Q: How can a nanobody grip a site where greasy helical side chains lie beside polar loops and a charged tail? The target is a bacterial HTH GntR-type domain-containing protein.

Target sequence: MIQLNYRDARPIYEQVRDGLRHLVVTGALQAGDKLPSVRALASSLAINPNTIQRAYESLEQEGYLYTVAGKGSFAAPQADVNAARRDRLLREFDASAAELLFLGMTAGELAGRLEAAARQTVREERSYD

Starting nanobody: QVQLVETGGGLVQTGGSLRLSCKASGRLFFFQTMGWFRQAPGKERDFVAKIGISGRKITYADSVKGRFTISRDNASNMVYLLMNNLKPEDTAVYYCAAKDLLFPRPSPDLGMDYWGQGTQVTVSS

Here is the predicted structure of the unmutated complex.
């Protein structure tokens, strides 16, 4: 039986995809790290392997994973992120920022949040030291 | 559902060494950050060491740096704590703990989603 977060309304493959992307973006998975096979992860989560396959394929299309035939799937270096993905993220960022400003947040408050996010990323990198 | 079982505790003299082991079962171990915590009598549970899913991101409490080494073996679903140069103040129940990075639980205890039952380590003078 699947033990996923039932309060999350997204399809299961999106939950897996977004969770794995988060691990790559935060550095919990580093470039060249090998991911579990589709079968192993599907078995561990007790879900259809096609669901995991869709998530891995989506992440590969986005540039977060790459596949080596006969070897498996691996976390990609940051430089391989798909340009279309980046453009979509920028459009979403702009739309969210506009709505937050409408709701009364100041531009200074938004800038502060971005600076805090940048500091958190630097701290995570330095935790290896 | 994750189950964690610690072994390797026992009685050891000051300056001695022990290696604790933790076997994880249930969900896929690869996506779990693993850690060791300890609880001395009458005290709260304290952080000891943490190791990331790749095995490269490691954090130690200041009190154990240079003496303790955490490691993991993803092929066998094991995490280890090698404890060298043990001191009487290291006496505690040692707990293996895990955090699922893929599907974390809301409101985790000390930042961890799953806990073992603990193993006693006693360091005599």
């Amino acid at each position: 039986m699947i033990q996923l977060n039932y309060r999350d309304a997204r399809p299961i493959y999106e939950q897996v995809r977004d969770g794995l992307r988060h691990l790559v973006v935060t550095g919990a998975l580093q470039a060249g790290d090998k991911l579990p096979s589709v079968r192993a992860l599907a078995s561990s989560l007790a879900i259809n392997p096609n669901t995991i396959q869709r998530a891995y394929e989506s992440l590969e299309q986005e540039g977060y994973l790459y596949t080596v035939a006969g070897k498996g799937s691996f976390a990609a270096p940051q430089a391989d992120v798909n340009a279309a993905r980046r453009d979509r993220l920028l459009r979403e960022f702009d739309a969210s920022a506009a709505e937050l400003l409408f709701l009364g947040m100041t531009a200074g408050e938004l800038a502060g949040r971005l600076e805090a996010a940048a500091r958190q990323t630097v701290r995570e990198e330095r935790s290896y030291d | 559902q994750v189950q964690l079982v610690e072994t390797g505790g026992g009685l050891v003299q000051t300056g001695g060494s022990l290696r604790l082991s933790c076997k994880a079962s249930g969900r896929l171990f690869f996506f779990q950050t693993m850690g060791w915590f300890r609880q001395a009598p009458g005290k709260e549970r304290d952080f000891v060491a943490k190791i990331g899913i790749s095995g490269r991101k490691i954090t130690y409490a200041d009190s154990v740096k240079g003496r303790f080494t955490i490691s993991r073996d993803n092929a066998s679903n094991m995490v280890y704590l090698l404890m060298n140069n043990l001191k009487p103040e290291d006496t505690a129940v040692y707990y293996c703990a895990a955090k699922d990075l893929l599907f974390p639980r809301p409101s985790p205890d000390l930042g961890m989603d799953y806990w073992g039952q603990g193993t006693q380590v006693t360091v005599s003078s």

A: It must cover nonpolar surface while leaving polar groups with partners or access to water. All structures and outcomes here are computed, not measured. Numbering runs sequentially along each chain, without an antibody scheme, and every mutation is in the binder.

Q: What about glutamate in place of Thr33 in CDR1 and arginine in place of Ile58 in CDR2?

A: Neither original residue keeps a target contact. The pair is predicted to improve binding and becomes the baseline. Arg58 forms a backbone hydrogen bond with target Ser127 and a salt bridge with Asp129, while Glu33 finds no lasting partner. Engaging the tail may help, though neither mutation is isolated.

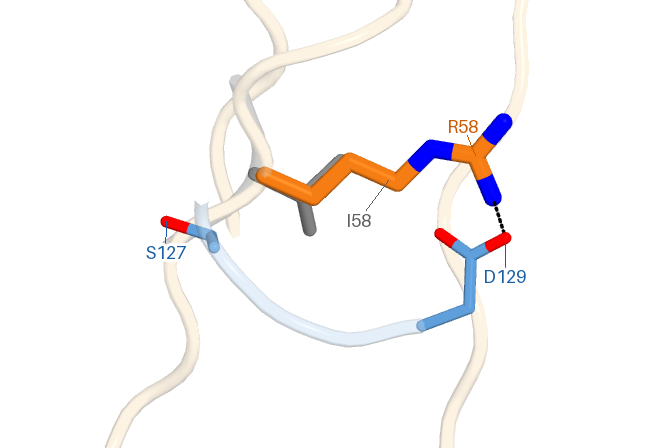
Arginine in place of Ile58 near Ser127 and Asp129, with the old side chain gray, the new orange and target residues blue. Only one of the repeated predictions is pictured each time, with dashes for its possible hydrogen bonds; the description keeps to bonds found in a majority of the models.

Q: And alanine in place of Gly55, with threonine in place of Arg58?

A: Gly55 in CDR2 has no regular partner, and Arg58 holds the tail. Predicted binding is essentially unchanged, so the baseline stays. Neither new residue engages the target, but binder Ser54 gains a hydrogen bond to target Gln30. The lost salt bridge may be dispensable or compensated.

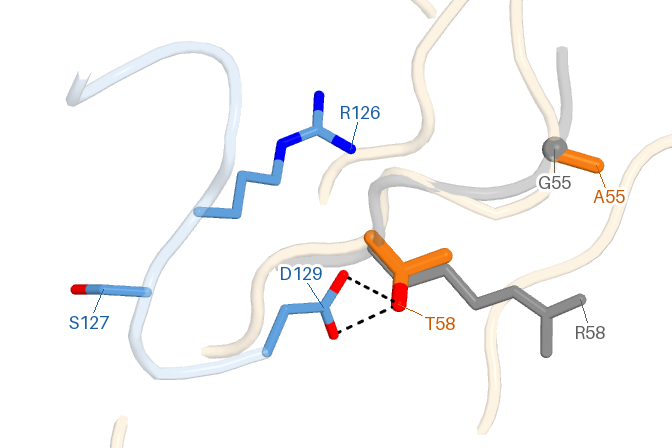
Threonine in place of Arg58 and alanine in place of Gly55, with target Arg126, Ser127 and Asp129.

Q: What about proline in place of Ser54, tyrosine in place of Phe103 and arginine in place of Tyr114?

A: Ser54 hydrogen-bonds to target Asp33. In CDR3, Phe103 nestles among target Leu4, Gln15, Val16 and Leu45, while Tyr114 makes no sustained contact. The mutant ranks far lower, with no reliable placement. A hydroxyl in that greasy pocket could be costly, as could proline's constraint on CDR2.

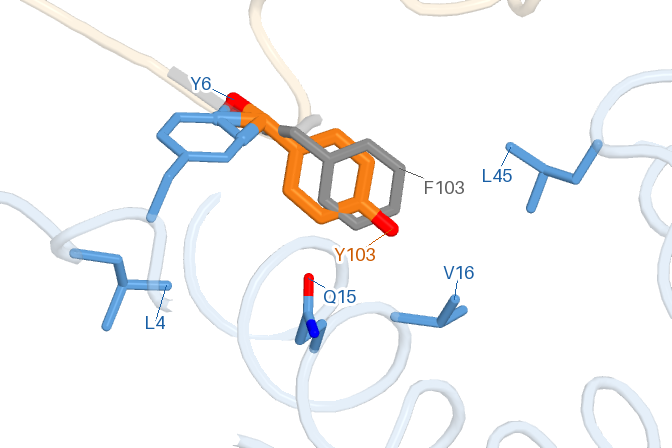
Tyrosine in place of Phe103, with target Leu4, Gln15, Val16 and Leu45.

Q: How does glutamine in place of Leu102 fare?

A: This CDR3 leucine rests against Gly19 and Leu20 on a target helix. Predicted binding is sharply reduced, and the binder's position becomes uncertain. This lone mutation shows that the position matters. Glycine's lack of a side chain probably leaves a nonpolar hollow that suits leucine better than an amide.

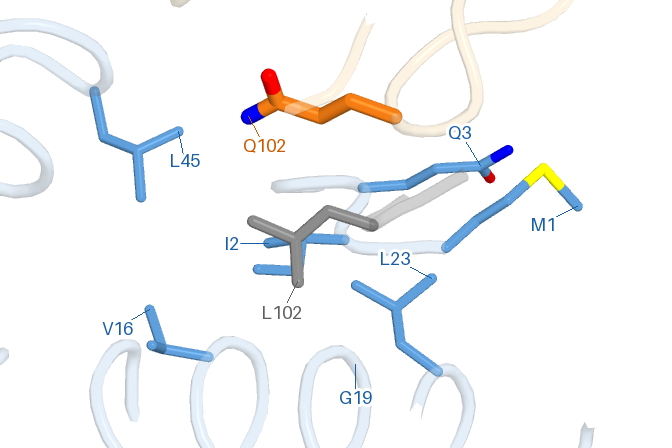
Glutamine in place of Leu102, with target Val16, Gly19 and Leu23.

Q: Consider arginine in place of Ser54, methionine in place of Arg56 and threonine in place of Tyr114.

A: Ser54 bonds to target Asp33, and Arg56 in CDR2 pairs with that aspartate and hydrogen-bonds to Gln30. Tyr114 has no partner. The mutant scores below the baseline. Arg54 takes over the salt bridge and bonds to target Lys34's backbone, Met56 meets target Glu125, and Thr114 stays unengaged. Relocating the charge may not replace the original polar network.

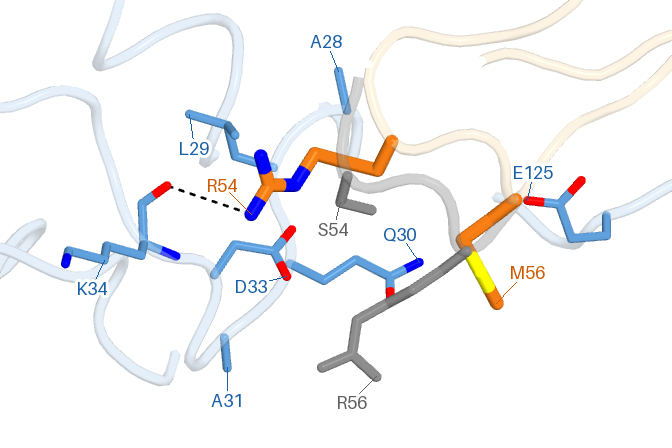
Methionine in place of Arg56 and arginine in place of Ser54, with target Gln30, Asp33, Lys34 and Glu125.

Q: What follows from leucine in place of Arg27 and tyrosine in place of Leu102?

A: Arg27 in CDR1 leans on target Ser44, and Leu102 covers target Gly19 and Leu20. The pair is predicted to impair binding severely. The binder shifts and Leu27 loses contact. Tyr102 still meets Gly19 and bonds to target Gln15's backbone, but leaves Leu20, suggesting that the ring fits poorly.

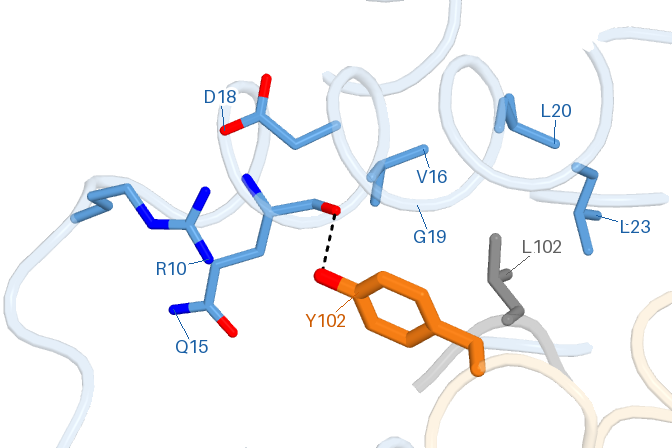
Tyrosine in place of Leu102, with target Gln15, Gly19 and Leu20.

Q: And asparagine in place of Phe30, with tyrosine in place of Phe103?

A: Phe30 in CDR1 lies against target Leu29 and Pro36, and Phe103 fills the pocket by target Leu4 and Val16. This mutant ranks much lower and has no dependable arrangement. Both mutations add polarity at nonpolar contacts, a plausible cost. Tyr103 is again a suspect, though it never appears alone.

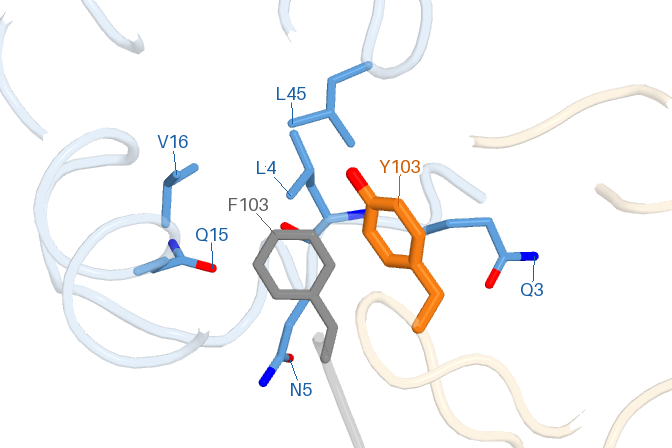
Tyrosine in place of Phe103, overlaid on the baseline pose, with target Leu4, Val16 and Leu45.

Q: What about tyrosine in place of Ile53, isoleucine in place of Ser54 and asparagine in place of Arg58?

A: These CDR2 residues respectively touch target Ala28 and Leu29, bond to Asp33 and hold the tail. Predicted binding is reduced. Tyr53 keeps only Leu29, Ile54 touches Asp33 without a hydrogen bond, and Asn58 releases the tail. Since threonine at 58 was tolerated, the other two mutations seem likelier causes.

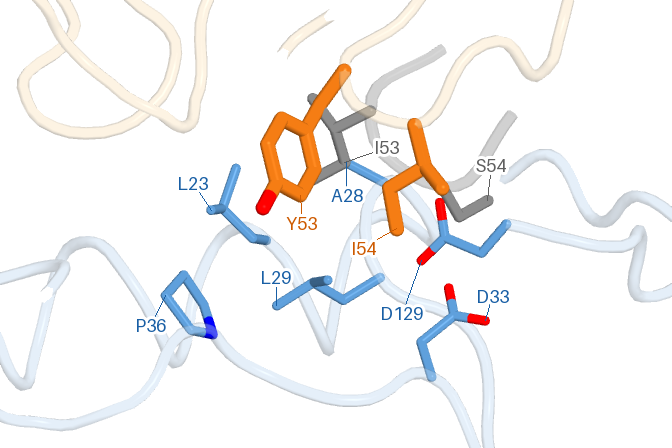
Tyrosine in place of Ile53 and isoleucine in place of Ser54, with target Ala28, Leu29 and Asp33.

Q: Take leucine in place of Arg27 and tyrosine in place of Phe31.

A: Arg27 touches target Ser44, while Phe31 in CDR1 sits among target Leu20, Leu23, Pro36 and Leu41. The mutant ranks about level and is not kept. Tyr31 preserves those contacts, so its hydroxyl apparently has room, and Leu27 grazes target Ile2. Tolerance of Leu27 here points toward Tyr102 as the earlier problem.

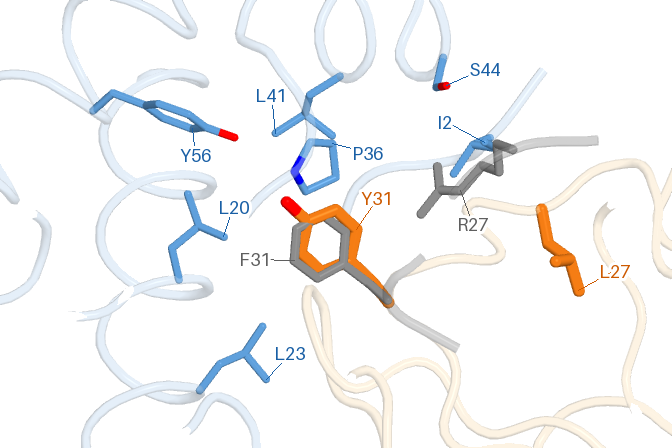
Tyrosine in place of Phe31 and leucine in place of Arg27, with target Leu20, Leu23, Pro36, Leu41 and Ser44.

Q: What does glycine in place of Thr59 do?

A: This CDR2 threonine only brushes target Ser127. The mutation is predicted to stabilize the complex and joins the baseline. Gly59 lightly meets target Ser127, Tyr128 and Asp129, while binder Leu28 trades target Leu45 for Pro36, Leu41 and Ser44. Removing the side chain may let the tail settle, though such faint contacts explain little.

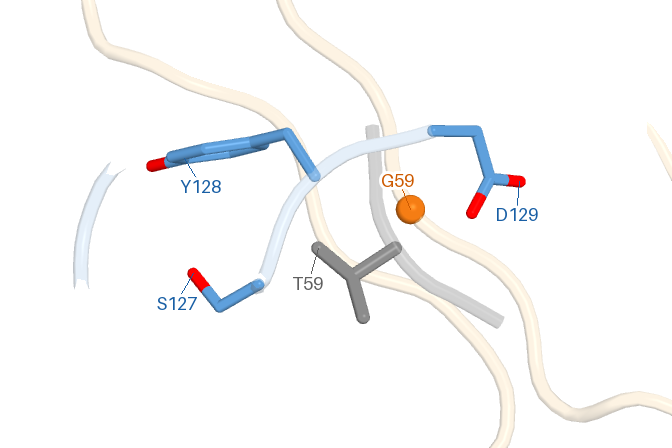
Glycine in place of Thr59, with target Ser127, Tyr128 and Asp129.

Q: How about tyrosine in place of each of Glu33, Arg56 and Lys57?

A: Binder Glu33 now hydrogen-bonds to target Tyr128. Arg56 engages target Gln30, Ala31 and Asp33, and Lys57 bonds to target Gly27's backbone and touches Gln30 and Tyr128. The mutant scores far below the baseline, with no trustworthy pose. Lost charge pairing or crowding by the rings could be responsible.

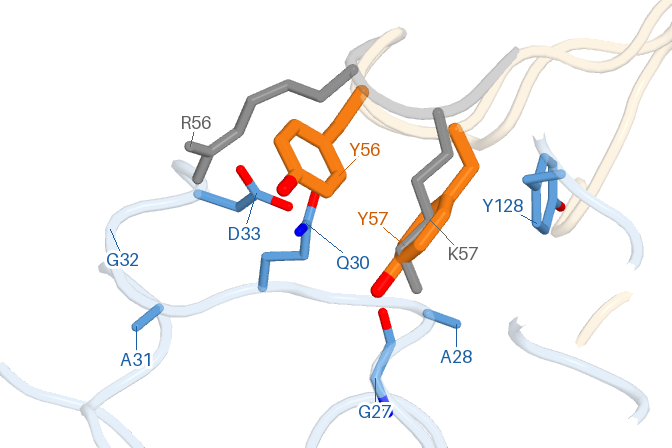
Tyrosine in place of Lys57 and Arg56, overlaid on the baseline pose, with target Gly27, Gln30, Asp33 and Tyr128.

Q: And tryptophan in place of Phe30, arginine in place of Gly59 and glutamate in place of Leu102?

A: Phe30 touches target Leu29 and Pro36, Gly59 skims the tail, and Leu102 covers target Gly19 and Leu20. Predicted binding is greatly reduced. Trp30 retains only Pro36, Arg59 touches target Asp129, and Glu102 moves to target Ile2 and Gln3. A carboxylate probably suits the nonpolar hollow poorly, although the other mutations may contribute.

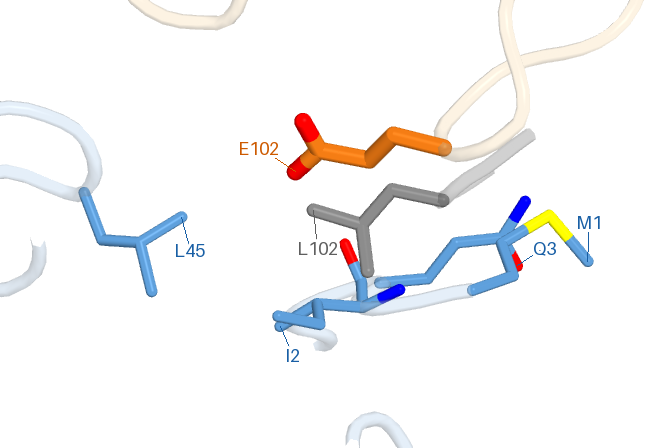
Glutamate in place of Leu102, with the old binder overlaid on the new pose, beside target Ile2 and Gln3.

Q: What about arginine in place of Lys50, leucine in place of Lys57 and glycine in place of Pro108?

A: In CDR2, Lys50 bonds to target Ser127 and touches Tyr128, while Lys57 contacts target Gly27, Gln30 and Tyr128. Pro108 in CDR3 has no stable partner. The mutant ranks higher and becomes the baseline. Arg50 bonds to target Arg126's backbone despite their like charges, and both Arg50 and Leu57 lie against Tyr128. Gly108 remains unengaged. Binder Glu33 gains a salt bridge to Arg126, perhaps offsetting the repulsion, but no single mutation can be credited.

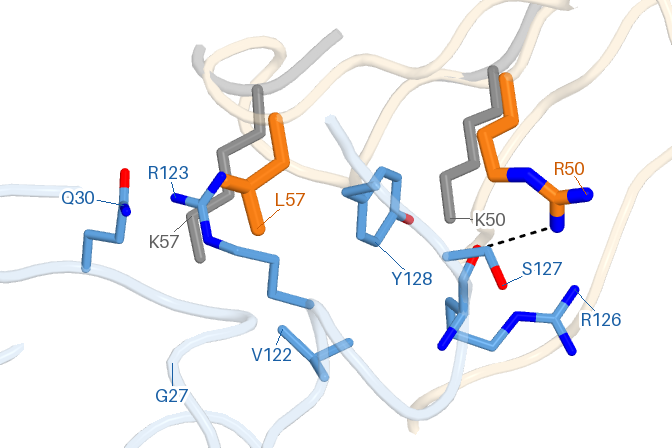
Leucine in place of Lys57 and arginine in place of Lys50, with target Arg126, Ser127 and Tyr128.

Q: Consider arginine in place of Leu28 and glycine in place of Leu102.

A: Leu28 in CDR1 touches target Leu45 and makes a backbone hydrogen bond with Ser44. Leu102 now covers target Gly19, Leu20 and Leu23. The pair is predicted to destabilize the complex greatly. Arg28 bonds to target Met1's backbone, and Gly102 only skims the helix. Losing both leucines probably leaves greasy surface poorly covered.

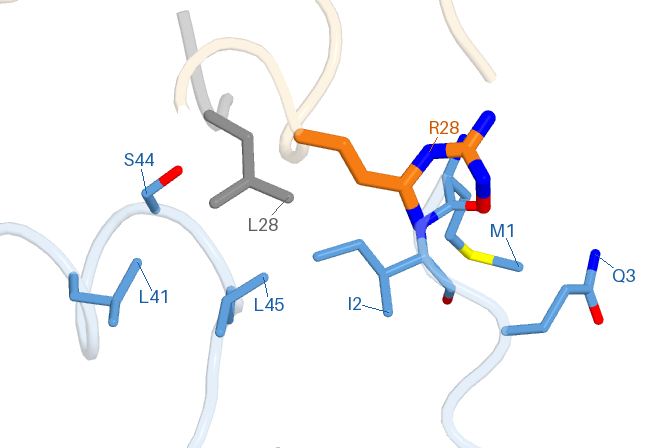
Arginine in place of Leu28, with target Met1, Ser44 and Leu45.

Q: And aspartate in place of Gly59, with phenylalanine in place of Leu102?

A: Gly59 lies lightly along the tail, and Leu102 sits on the same helical patch. The mutant ranks far lower. The binder shifts, Phe102 meets target Val16, Leu20 and Leu45, and binder Glu33 loses its salt bridge. Asp59 has no steady partner and might repel target Asp129. Position 102 seems to need the right shape as well as hydrophobicity.

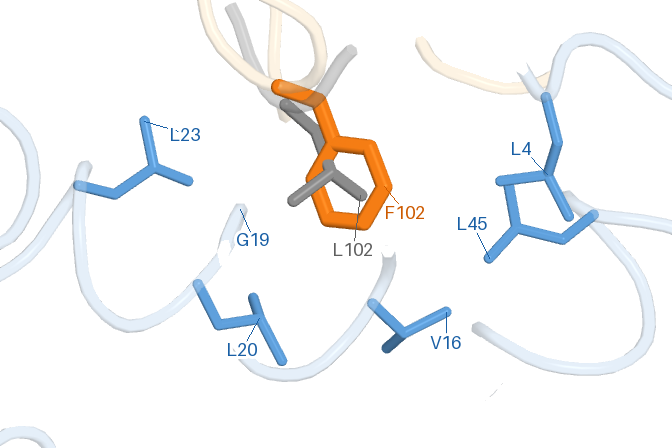
Phenylalanine in place of Leu102, with target Val16, Gly19, Leu20 and Leu45.

Q: Which design is best overall?

A: The one carrying Glu33, Arg50, Leu57, Arg58, Gly59 and Gly108. It ranks far above the start, with a confidently modelled interface.

Final sequence: QVQLVETGGGLVQTGGSLRLSCKASGRLFFFQEMGWFRQAPGKERDFVARIGISGRLRGYADSVKGRFTISRDNASNMVYLLMNNLKPEDTAVYYCAAKDLLFPRPSGDLGMDYWGQGTQVTVSS

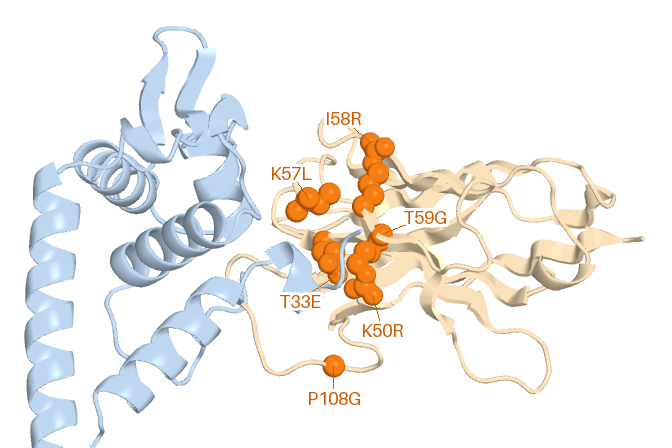
The final complex, with the target pale blue, the binder pale orange and mutated side chains as orange spheres.

Q: What does this target want from a binder?

A: The predictions favor a fitted nonpolar core: leucine at binder positions 28 and 102, isoleucine at 53, phenylalanine at 30 and 103, and phenylalanine or tyrosine at 31. Around it, they favor Ser54 and Arg56 facing target Asp33. Along the tail, they favor Glu33, Arg50 and Leu57 gathered around target Arg126 and Tyr128, with glycine at 59. Arg58 ends up bonding backbone to backbone with target Asp129, so its charge may be optional.

They argue most clearly against replacing Leu102 with something polar, aromatic or tiny, though only glutamine is tested alone. More tentatively, they disfavor a hydroxyl at 103, polar residues at 28 and 30, and giving up Arg56.